A catalytic glutamate, flanked by zinc-binding histidines, marks the cleft of this target, the peptidase M12B domain of zinc metalloproteinase-disintegrin-like protein H4 subunit A from Vipera ammodytes ammodytes. A 78-residue minibinder was varied against it, with each mutant compared with the parent, the best design so far. All structures, and all verdicts on whether binding rose, fell or held, were computed rather than measured.

Target: KYIELVIVVDNVMFRKYTGNSTAIRTRIYEIVNTLNVVFRNVHIFVALVGIEIWNKKDQIKVKSAESVTLDLFGDWREKDLLRRKRHDNAQLLTGIDLNEQTLGIAPMSGMCKPKSSVGLIQDYCKSYLLVAIVMAHELGHNLGMDHDDGNCICREMPCIMSPEAGSKPAFYFSDCSWNQYQKFRNDIKSKCIDNKP

Starting binder: MPRRSPDGNYYYSPDGDVWHPVFRRERETPEAARRREASVRRHGWVDPDDDPDAYSEAQIRELARRAGNSPEARALRQ

In silico complex, binder last:
């Protein structure tokens, strides 16, 4: 399975990198490389098909209220980005601080749907690896994975779909995540992730 | 409908049946919170190497390297 991904970078993140688009693209390439490390275990390849940097102004009102921002981003993705560029999913990296220690948010089972195949991730940390795991978590939600419960196990705890990010980073999807993804894939007649890049 | 679940971990979508799970940092000690806030003021983000209680960048990189070389990952590459 393939996910054709666009990563969008908001204006605050652009300014945080002092307008250095090359540094931003390098970070995004490293994030996508990390996504492919963790998604290999569920037989998914992530193809980065675009980077959109809002270098002059944001195309939506990016707010600390994460659910509001997610809804606005999904609307914009449906009405603007999807009309200009073929892709399966879009993830927004924001440089602002989200409410209540939130690192990310995404619609459940939204993959391939025009408004809901999106996620919002805070670029909160110097380590691109940690930001990549947050993005993997949100893509997991888009693919039908819910938060793990106490019965979920992966090769090395904690697992990517843990409800909270603790001190130890997670690099494996749990057995629960795999089963939920298989059910999503089998119950959804979407063909967008079947395409080769 | 930006209504939240009672535990605060989900938002209900305007579309009805779709939930928007929220992914948050685990609760911090006051000392850890102060270090994080200082790092954000200085750099605009969290630097794991500024927090002695966090995994360092080198430790994080090693965990990622192990995940990329797990038996499952290697079998899929072949």
């Amino acid at each position: 399975k393939y996910i054709e991904l666009v990563i969008v970078v908001d204006n605050v993140m652009f300014r945080k990198y002092t307008g250095n688009s090359t540094a931003i693209r390098t970070r995004i390439y490293e994030i996508v490389n990390t996504l492919n490390v963790v998604f290999r275990n569920v037989h998914i390849f992530v193809a980065l098909v675009g980077i959109e940097i809002w270098n002059k102004k944001d195309q939506i009102k990016v707010k600390s209220a994460e659910s509001v921002t997610l809804d606005l981003f999904g609307d914009w993705r449906e009405k603007d980005l999807l009309r200009r560029k073929r892709h399966d999913n879009a993830q927004l990296l924001t440089g602002i601080d989200l409410n209540e220690q939130t690192l990310g948010i995404a619609p459940m089972s939204g993959m391939c749907k025009p408004k809901s195949s999106v996620g919002l991730i805070q670029d909160y940390c110097k380590s691109y690896l940690l930001v990549a795991i947050v993005m993997a978590h949100e893509l997991g939600h888009n693919l039908g994975m819910d938060h793990d419960d106490g019965n979920c196990i992966c090769r090395e705890m904690p697992c990517i779909m843990s409800p909270e990010a603790g001190s130890k980073p997670a690099f494996y999807f749990s057995d629960c995540s795999w089963n939920q993804y298989q059910k999503f894939r089998n119950d959804i007649k979407s063909k967008c992730i079947d395409n080769k890049p | 409908m930006p209504r939240r679940s009672p535990d605060g971990n989900y938002y209900y979508s305007p579309d009805g049946d779709v939930w928007h799970p929220v992914f948050r940092r685990e609760r911090e000690t006051p000392e850890a919170a102060r270090r994080r806030e200082a790092s954000v003021r200085r750099h605009g983000w969290v630097d794991p190497d500024d927090d002695p209680d966090a995994y360092s960048e080198a430790q994080i990189r090693e965990l990622a390297r192990r995940a990329g070389n797990s038996p499952e990952a290697r079998a899929l590459r072949q």

In the starting model, the binder's second strand ran along the cleft, placing Phe23 against the target's His137, next to the catalytic Glu138. A binder loop met target residues Tyr124 to Lys126, and the binder's second helix lay across the target's Leu129 and Phe171.

Following V46W+S70D, both in loops, the binder was predicted to bind more tightly, and this mutant became the parent. Trp46 kept valine's backbone hydrogen bonds to the target's Tyr124 and Lys126 while extending its packing to Leu130. Where Ser70 had only grazed the target, Asp70 formed a salt bridge with Arg155 and a hydrogen bond to Tyr172. Either the added nonpolar contact or the charge pairing could explain the gain.

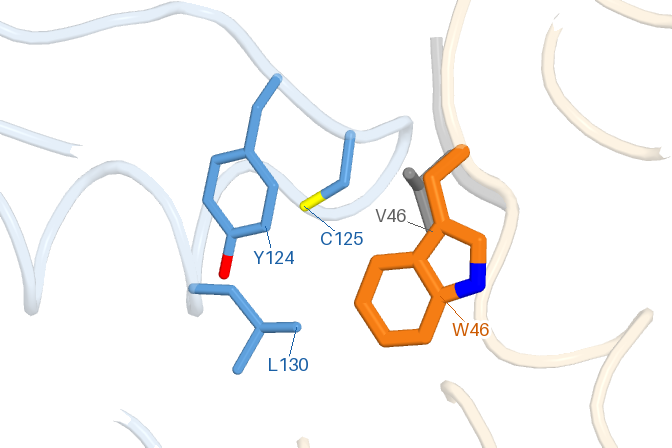
V46W beside target residues Tyr124, Cys125 and Leu130, with the old side chain gray, the new one orange and the target's residues blue. Here and below, any dashes link polar atoms that lie close in one sampled model; only those that persist from model to model count as bonds in the text.

Of the parent and the R25V+A64K mutant, the better predicted binder was the parent. In a loop, Val25 preserved the backbone bond to the target's Gln101. On the second helix, Lys64 reached beyond alanine's partners to the target's Asn33, Thr34 and Val37. Placing a charge in this largely nonpolar patch may have outweighed the new contacts, though losing Arg25 could also have mattered.

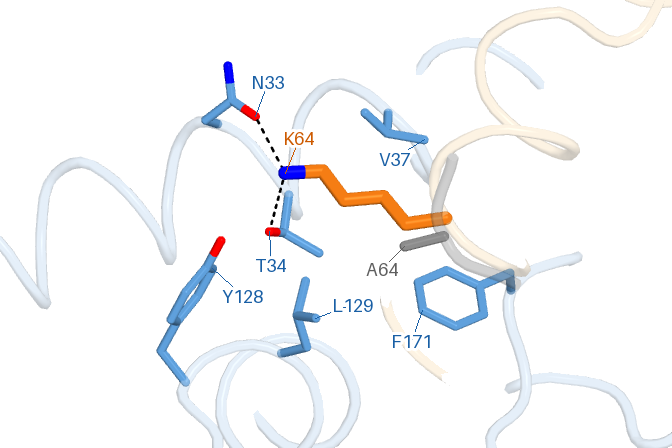
A64K among target residues Asn33, Thr34, Val37, Leu129 and Phe171.

The H20N+L76A mutant was expected to bind on par with the parent. On the second strand, Asn20 rested against the target's Leu70, Ile105 and Pro107, as histidine had. Near the binder's tail, Ala76 gave up leucine's contacts with the target's Asn41 and His43, with no evident net cost.

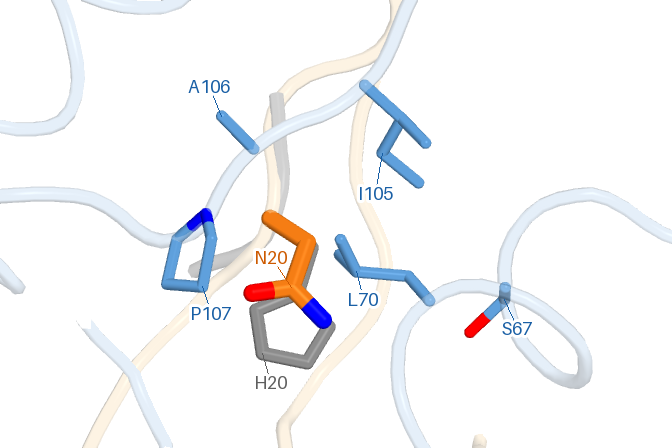
H20N beside target residues Leu70, Ile105 and Pro107.

With H20W, predicted binding tightened, and the substitution was carried forward. Tryptophan retained histidine's partners and also covered the target's Ser67, Asp71 and Ala106. A few contacts elsewhere disappeared, but the gain belonged to this lone substitution, probably because the broad indole ring covered a patch that smaller side chains left partly exposed.

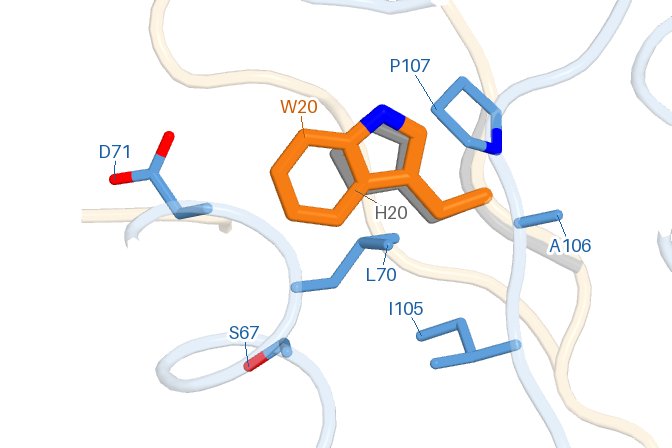
H20W with target residues Ser67, Leu70, Asp71, Ile105, Ala106 and Pro107.

Between the parent and E26Q+A64F, the prediction favored neither. In its loop, Gln26 maintained glutamate's backbone bond to the target's Ala165. Phe64 added the target's Thr34 and Val37 to alanine's contacts with Leu129 and Phe171, yet the wider footprint brought this pair no advantage.

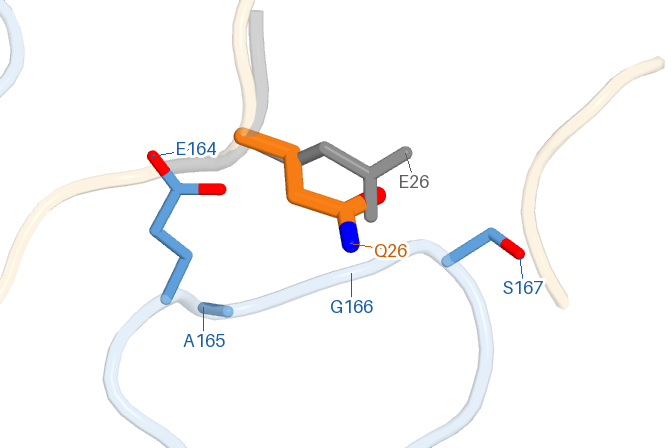
E26Q alongside target residues Glu164 to Ser167.

The R4D mutant was expected to bind more weakly than the parent. Arg4, in the binder's opening loop, had formed a salt bridge with the target's Glu100, whereas aspartate found no lasting partner. A short, negative side chain was presumably a poor match for a site where a long, positive one had met an acid.

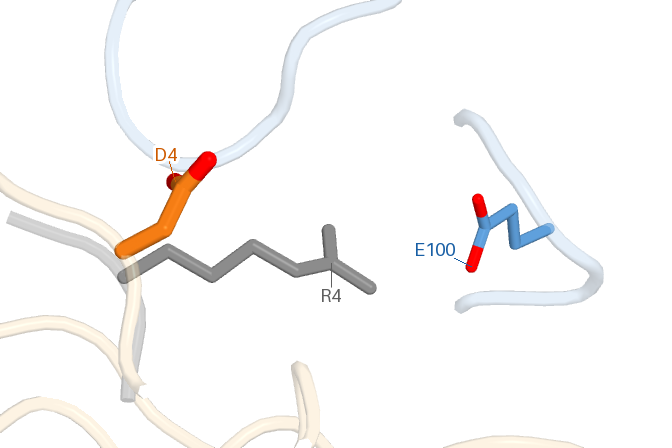
R4D near the target's Glu100.

Following F23R+R61K, modelled binding was far weaker. Phe23 had nestled among the target's Val134, His137 and Pro163, its backbone bonded to Leu103 and Gly104. Arg23 instead lay by the target's Glu100, Gln101 and Thr102 in an altered pose. On the helix, Lys61 still met the target's Leu129, so the vacated pocket seemed the likelier cause.

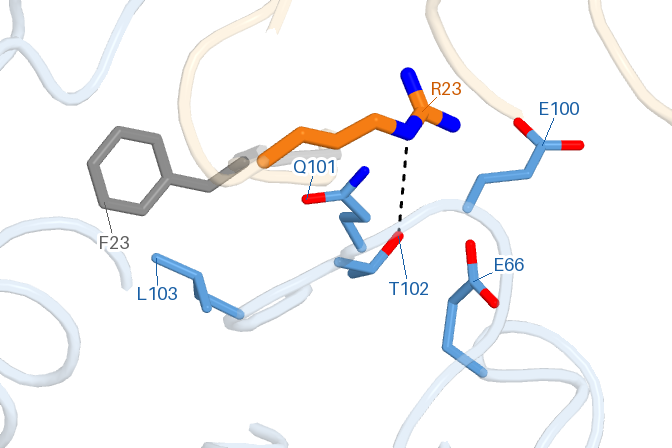
F23R with target residues Glu100, Gln101 and Thr102, the old binder laid onto the new pose.

Neither the parent nor L63R+R74A emerged as the better predicted binder. On the helix, Arg63 kept leucine's packing against the target's Pro169 and Phe171, lost Lys168, and gained a salt bridge to Glu156 and a hydrogen bond to the Met157 backbone. In a loop, Ala74 removed a positive charge near the target's Arg40. The seemingly better charge match yielded no net benefit.

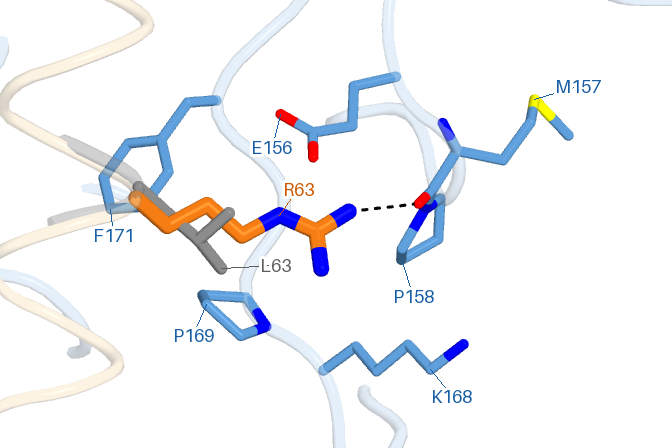
L63R among target residues Glu156, Met157, Lys168, Pro169 and Phe171.

The R24S+D47Y mutant was expected to bind far more weakly. Arg24 had tied the second strand to the target through a salt bridge with Glu100 and a backbone bond with Ala165. Ser24 sat instead by the target's Ala106, His141 and His147, suggesting that the strand had slipped along the cleft. Loop residue Tyr47 still touched the target's Lys126 but lacked aspartate's salt bridge, so either substitution could have contributed.

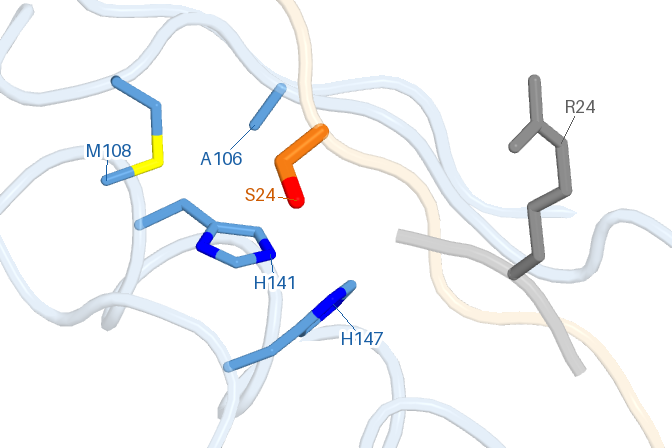
R24S with target residues Ala106, Met108, His141 and His147, the old binder laid onto the new pose.

After P48Q+A73G, the binder was predicted to hold the target about as tightly as the parent did. Both loop positions only skimmed the target before and after, 48 near its Ser127 and 73 near its Asn41. Contacts gained and lost elsewhere apparently balanced out.

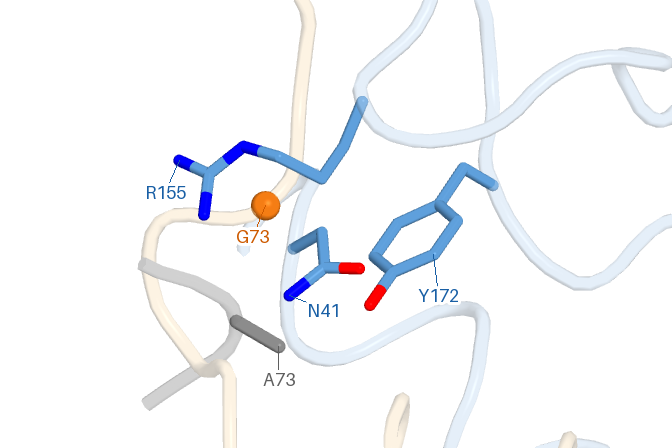
A73G near target residues Asn41, Arg155 and Tyr172, the old binder laid onto the new pose.

Of the parent and F23Y, neither was computed to bind better. Tyrosine preserved the backbone bonds to the target's Leu103 and Gly104 and most of phenylalanine's packing, including Val134, His137 and Pro163. The pocket appeared to accept a hydroxyl on the ring without rewarding it.

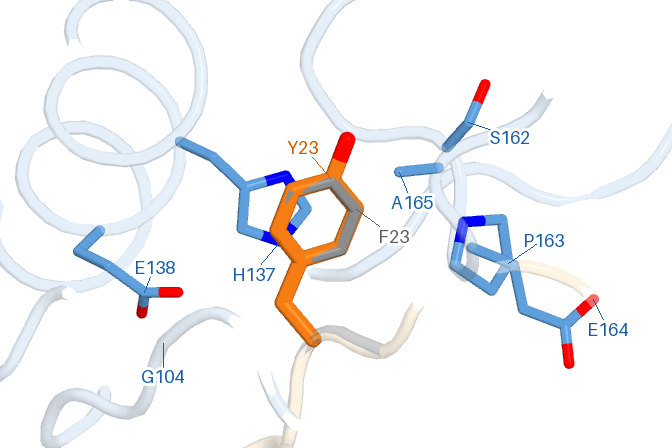
F23Y among target residues Gly104, His137, Glu138 and Pro163.

Weaker binding was expected of Y11S+P21N. On the first strand, serine lost tyrosine's packing against the target's Ser67 and Ile105. On the second, Asn21 gained hydrogen bonds to the target's Ala106 and Asp146 but let go of Met108, as did the binder's Trp19. The new polar contacts probably could not repay the lost packing, though the two substitutions were not separated.

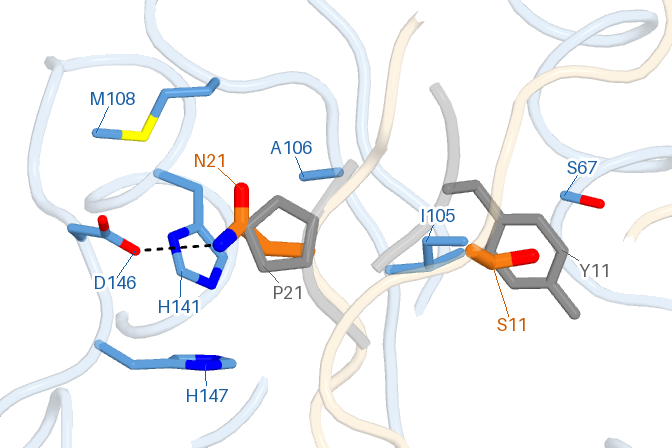
Y11S+P21N with target residues Ser67, Ile105, Ala106, Met108, His141 and Asp146.

Following F23D, predicted binding fell sharply. The mutant could not be placed reliably on the target, so it offered no contacts to interpret. Aspartate would plausibly leave the ring's pocket underfilled while bringing a negative charge close to the target's Glu138.

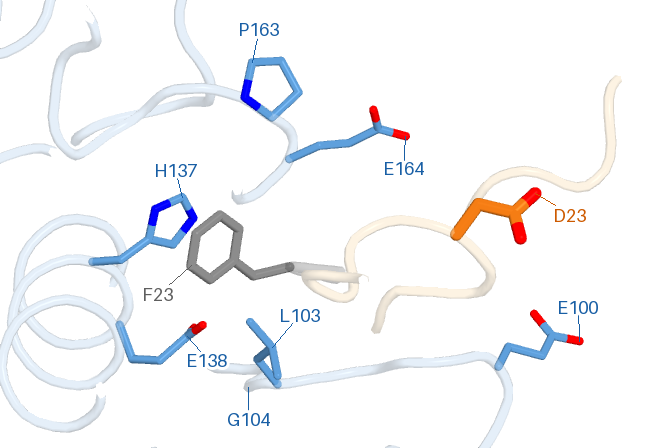
F23D laid onto the earlier design's pose, with target residues Leu103, His137, Glu138 and Pro163.

Between the parent and W19I+A64F, the better predicted binder was the mutant, which became the new parent. On the second strand, Ile19 kept tryptophan's backbone bond and packing with the target's Met108, while Phe64 again reached the target's Thr34 and Val37. Because A64F had brought no gain alongside E26Q, the benefit may have depended on Ile19 or on the combination. The contacts did not settle which.

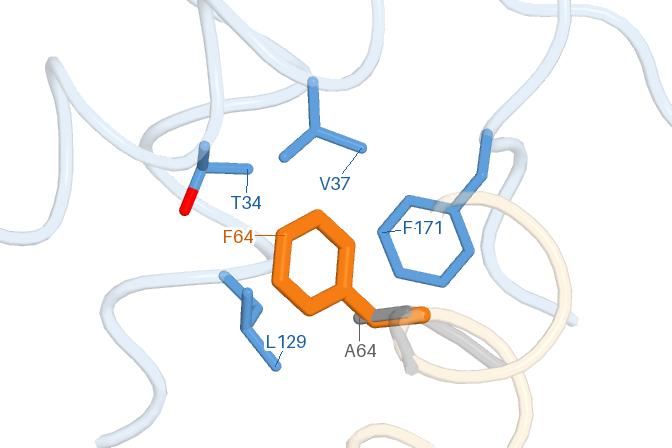
A64F against target residues Thr34, Val37, Leu129 and Phe171.

The F23T+Q78V mutant was expected to bind far more weakly than this parent. Thr23 retained the backbone bonds and hydrogen-bonded to the target's His137 and Glu138, but most of the ring's packing vanished. The binder's terminal residue 78 made only glancing contact in either form, which pointed to the underfilled pocket as the main problem.

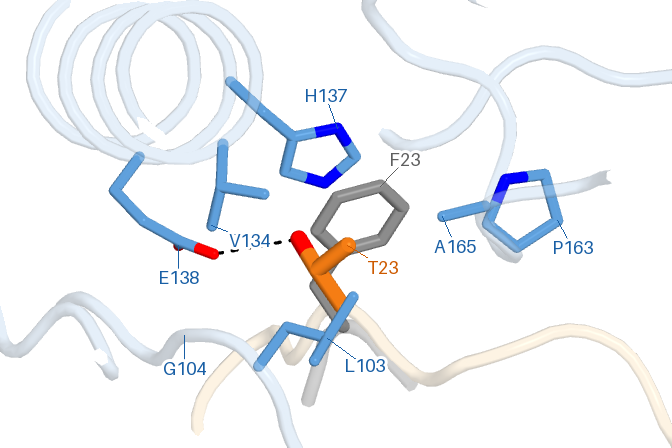
F23T among target residues Leu103, Gly104, Val134, His137, Glu138 and Pro163.

With V22S+R36Y, predicted binding stayed about level. Ser22 gave up valine's packing against the target's Thr102, and position 36, on the first helix, remained at the fringe of the interface. Even beside Phe23, a strand side chain could apparently contribute little.

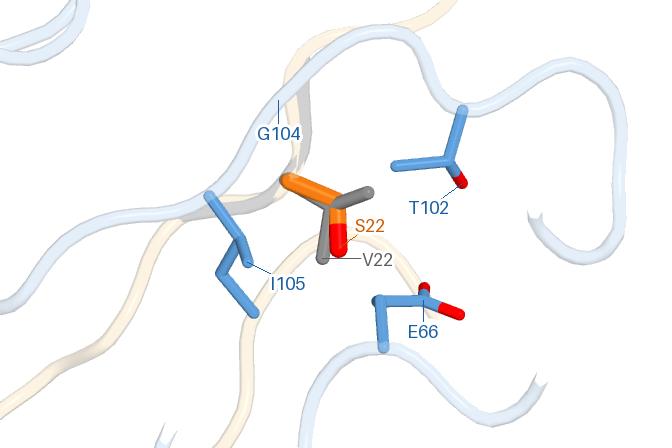
V22S near target residues Glu66, Thr102, Gly104 and Ile105.

Of the parent and E26P+R66Q, neither had the predicted edge. Proline, which has no backbone amide hydrogen, lost the bond to the target's Ala165 but also removed a negative charge near its Glu164. On the second helix, Gln66 gave up arginine's salt bridge with the target's Glu156. These effects may have been small or offsetting.

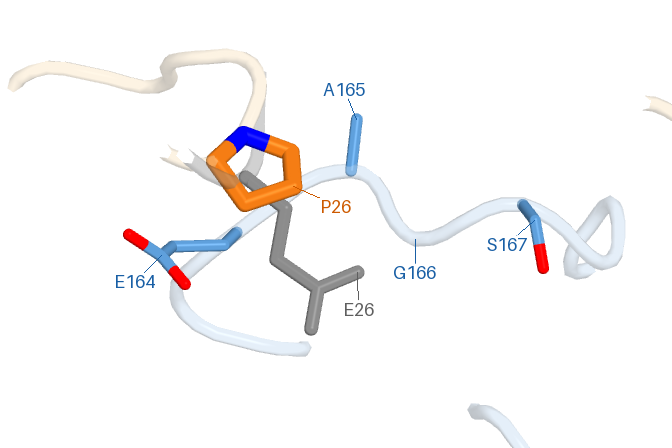
E26P alongside target residues Glu164 to Ser167.

The E26Q mutant was expected to match the parent's binding. Glutamine preserved the backbone bond to the target's Ala165 and the contact with Gly166 while removing the like-charge pairing with Glu164, suggesting that this repulsion had cost little.

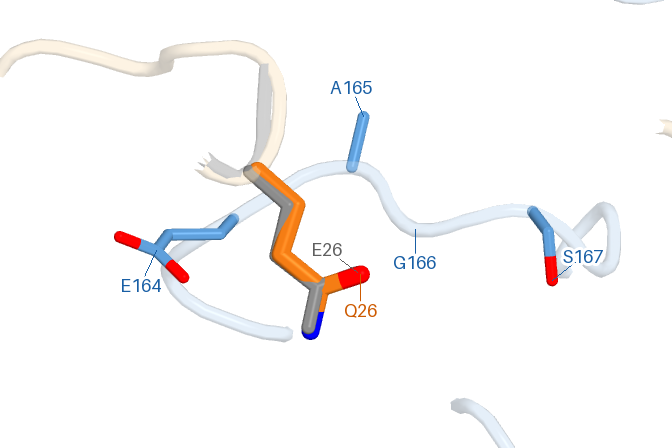
E26Q beside target residues Glu164, Ala165, Gly166 and Ser167.

The best design overall carried W19I+H20W+V46W+A64F+S70D. It was predicted to bind far better than the starting binder, and its interface was modelled with confidence.

Final binder: MPRRSPDGNYYYSPDGDVIWPVFRRERETPEAARRREASVRRHGWWDPDDDPDAYSEAQIRELFRRAGNDPEARALRQ

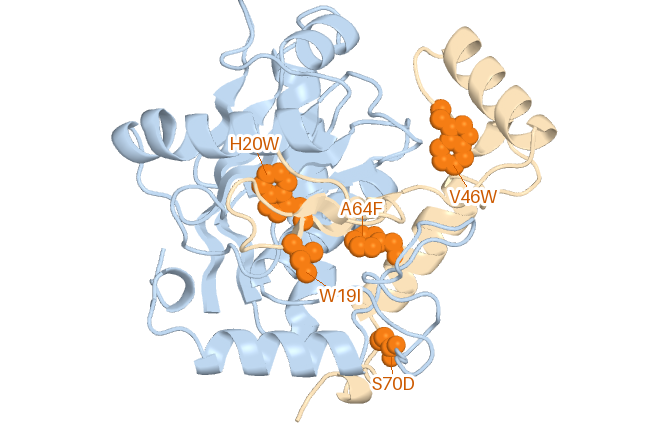
The final complex, with the target pale blue, the binder pale orange and side chains that differ from the start as orange spheres.

For this target, the predictions favored a binder strand held in the cleft by backbone hydrogen bonds, with phenylalanine or tyrosine at position 23 against the target's His137 and a broad tryptophan at 20 over its Leu70, Ile105 and Pro107. They also favored arginine at binder position 4, facing the target's Glu100.

Evidence from paired substitutions was less certain. It supported keeping the binder's Tyr11 and Pro21 for packing and Arg24 and Asp47 for salt bridges. It also favored bulky Trp46 together with acidic Asp70, which faced the target's Arg155, and nonpolar Ile19 together with Phe64. Binder positions 22 and 26 and several in the tail tolerated change.

The predictions argued most strongly against small polar or charged residues at binder position 23, and also against aspartate at 4 and, tentatively, lysine at 64. New hydrogen bonds and salt bridges did not rescue mutants that had lost the aromatic anchor or shifted the strand.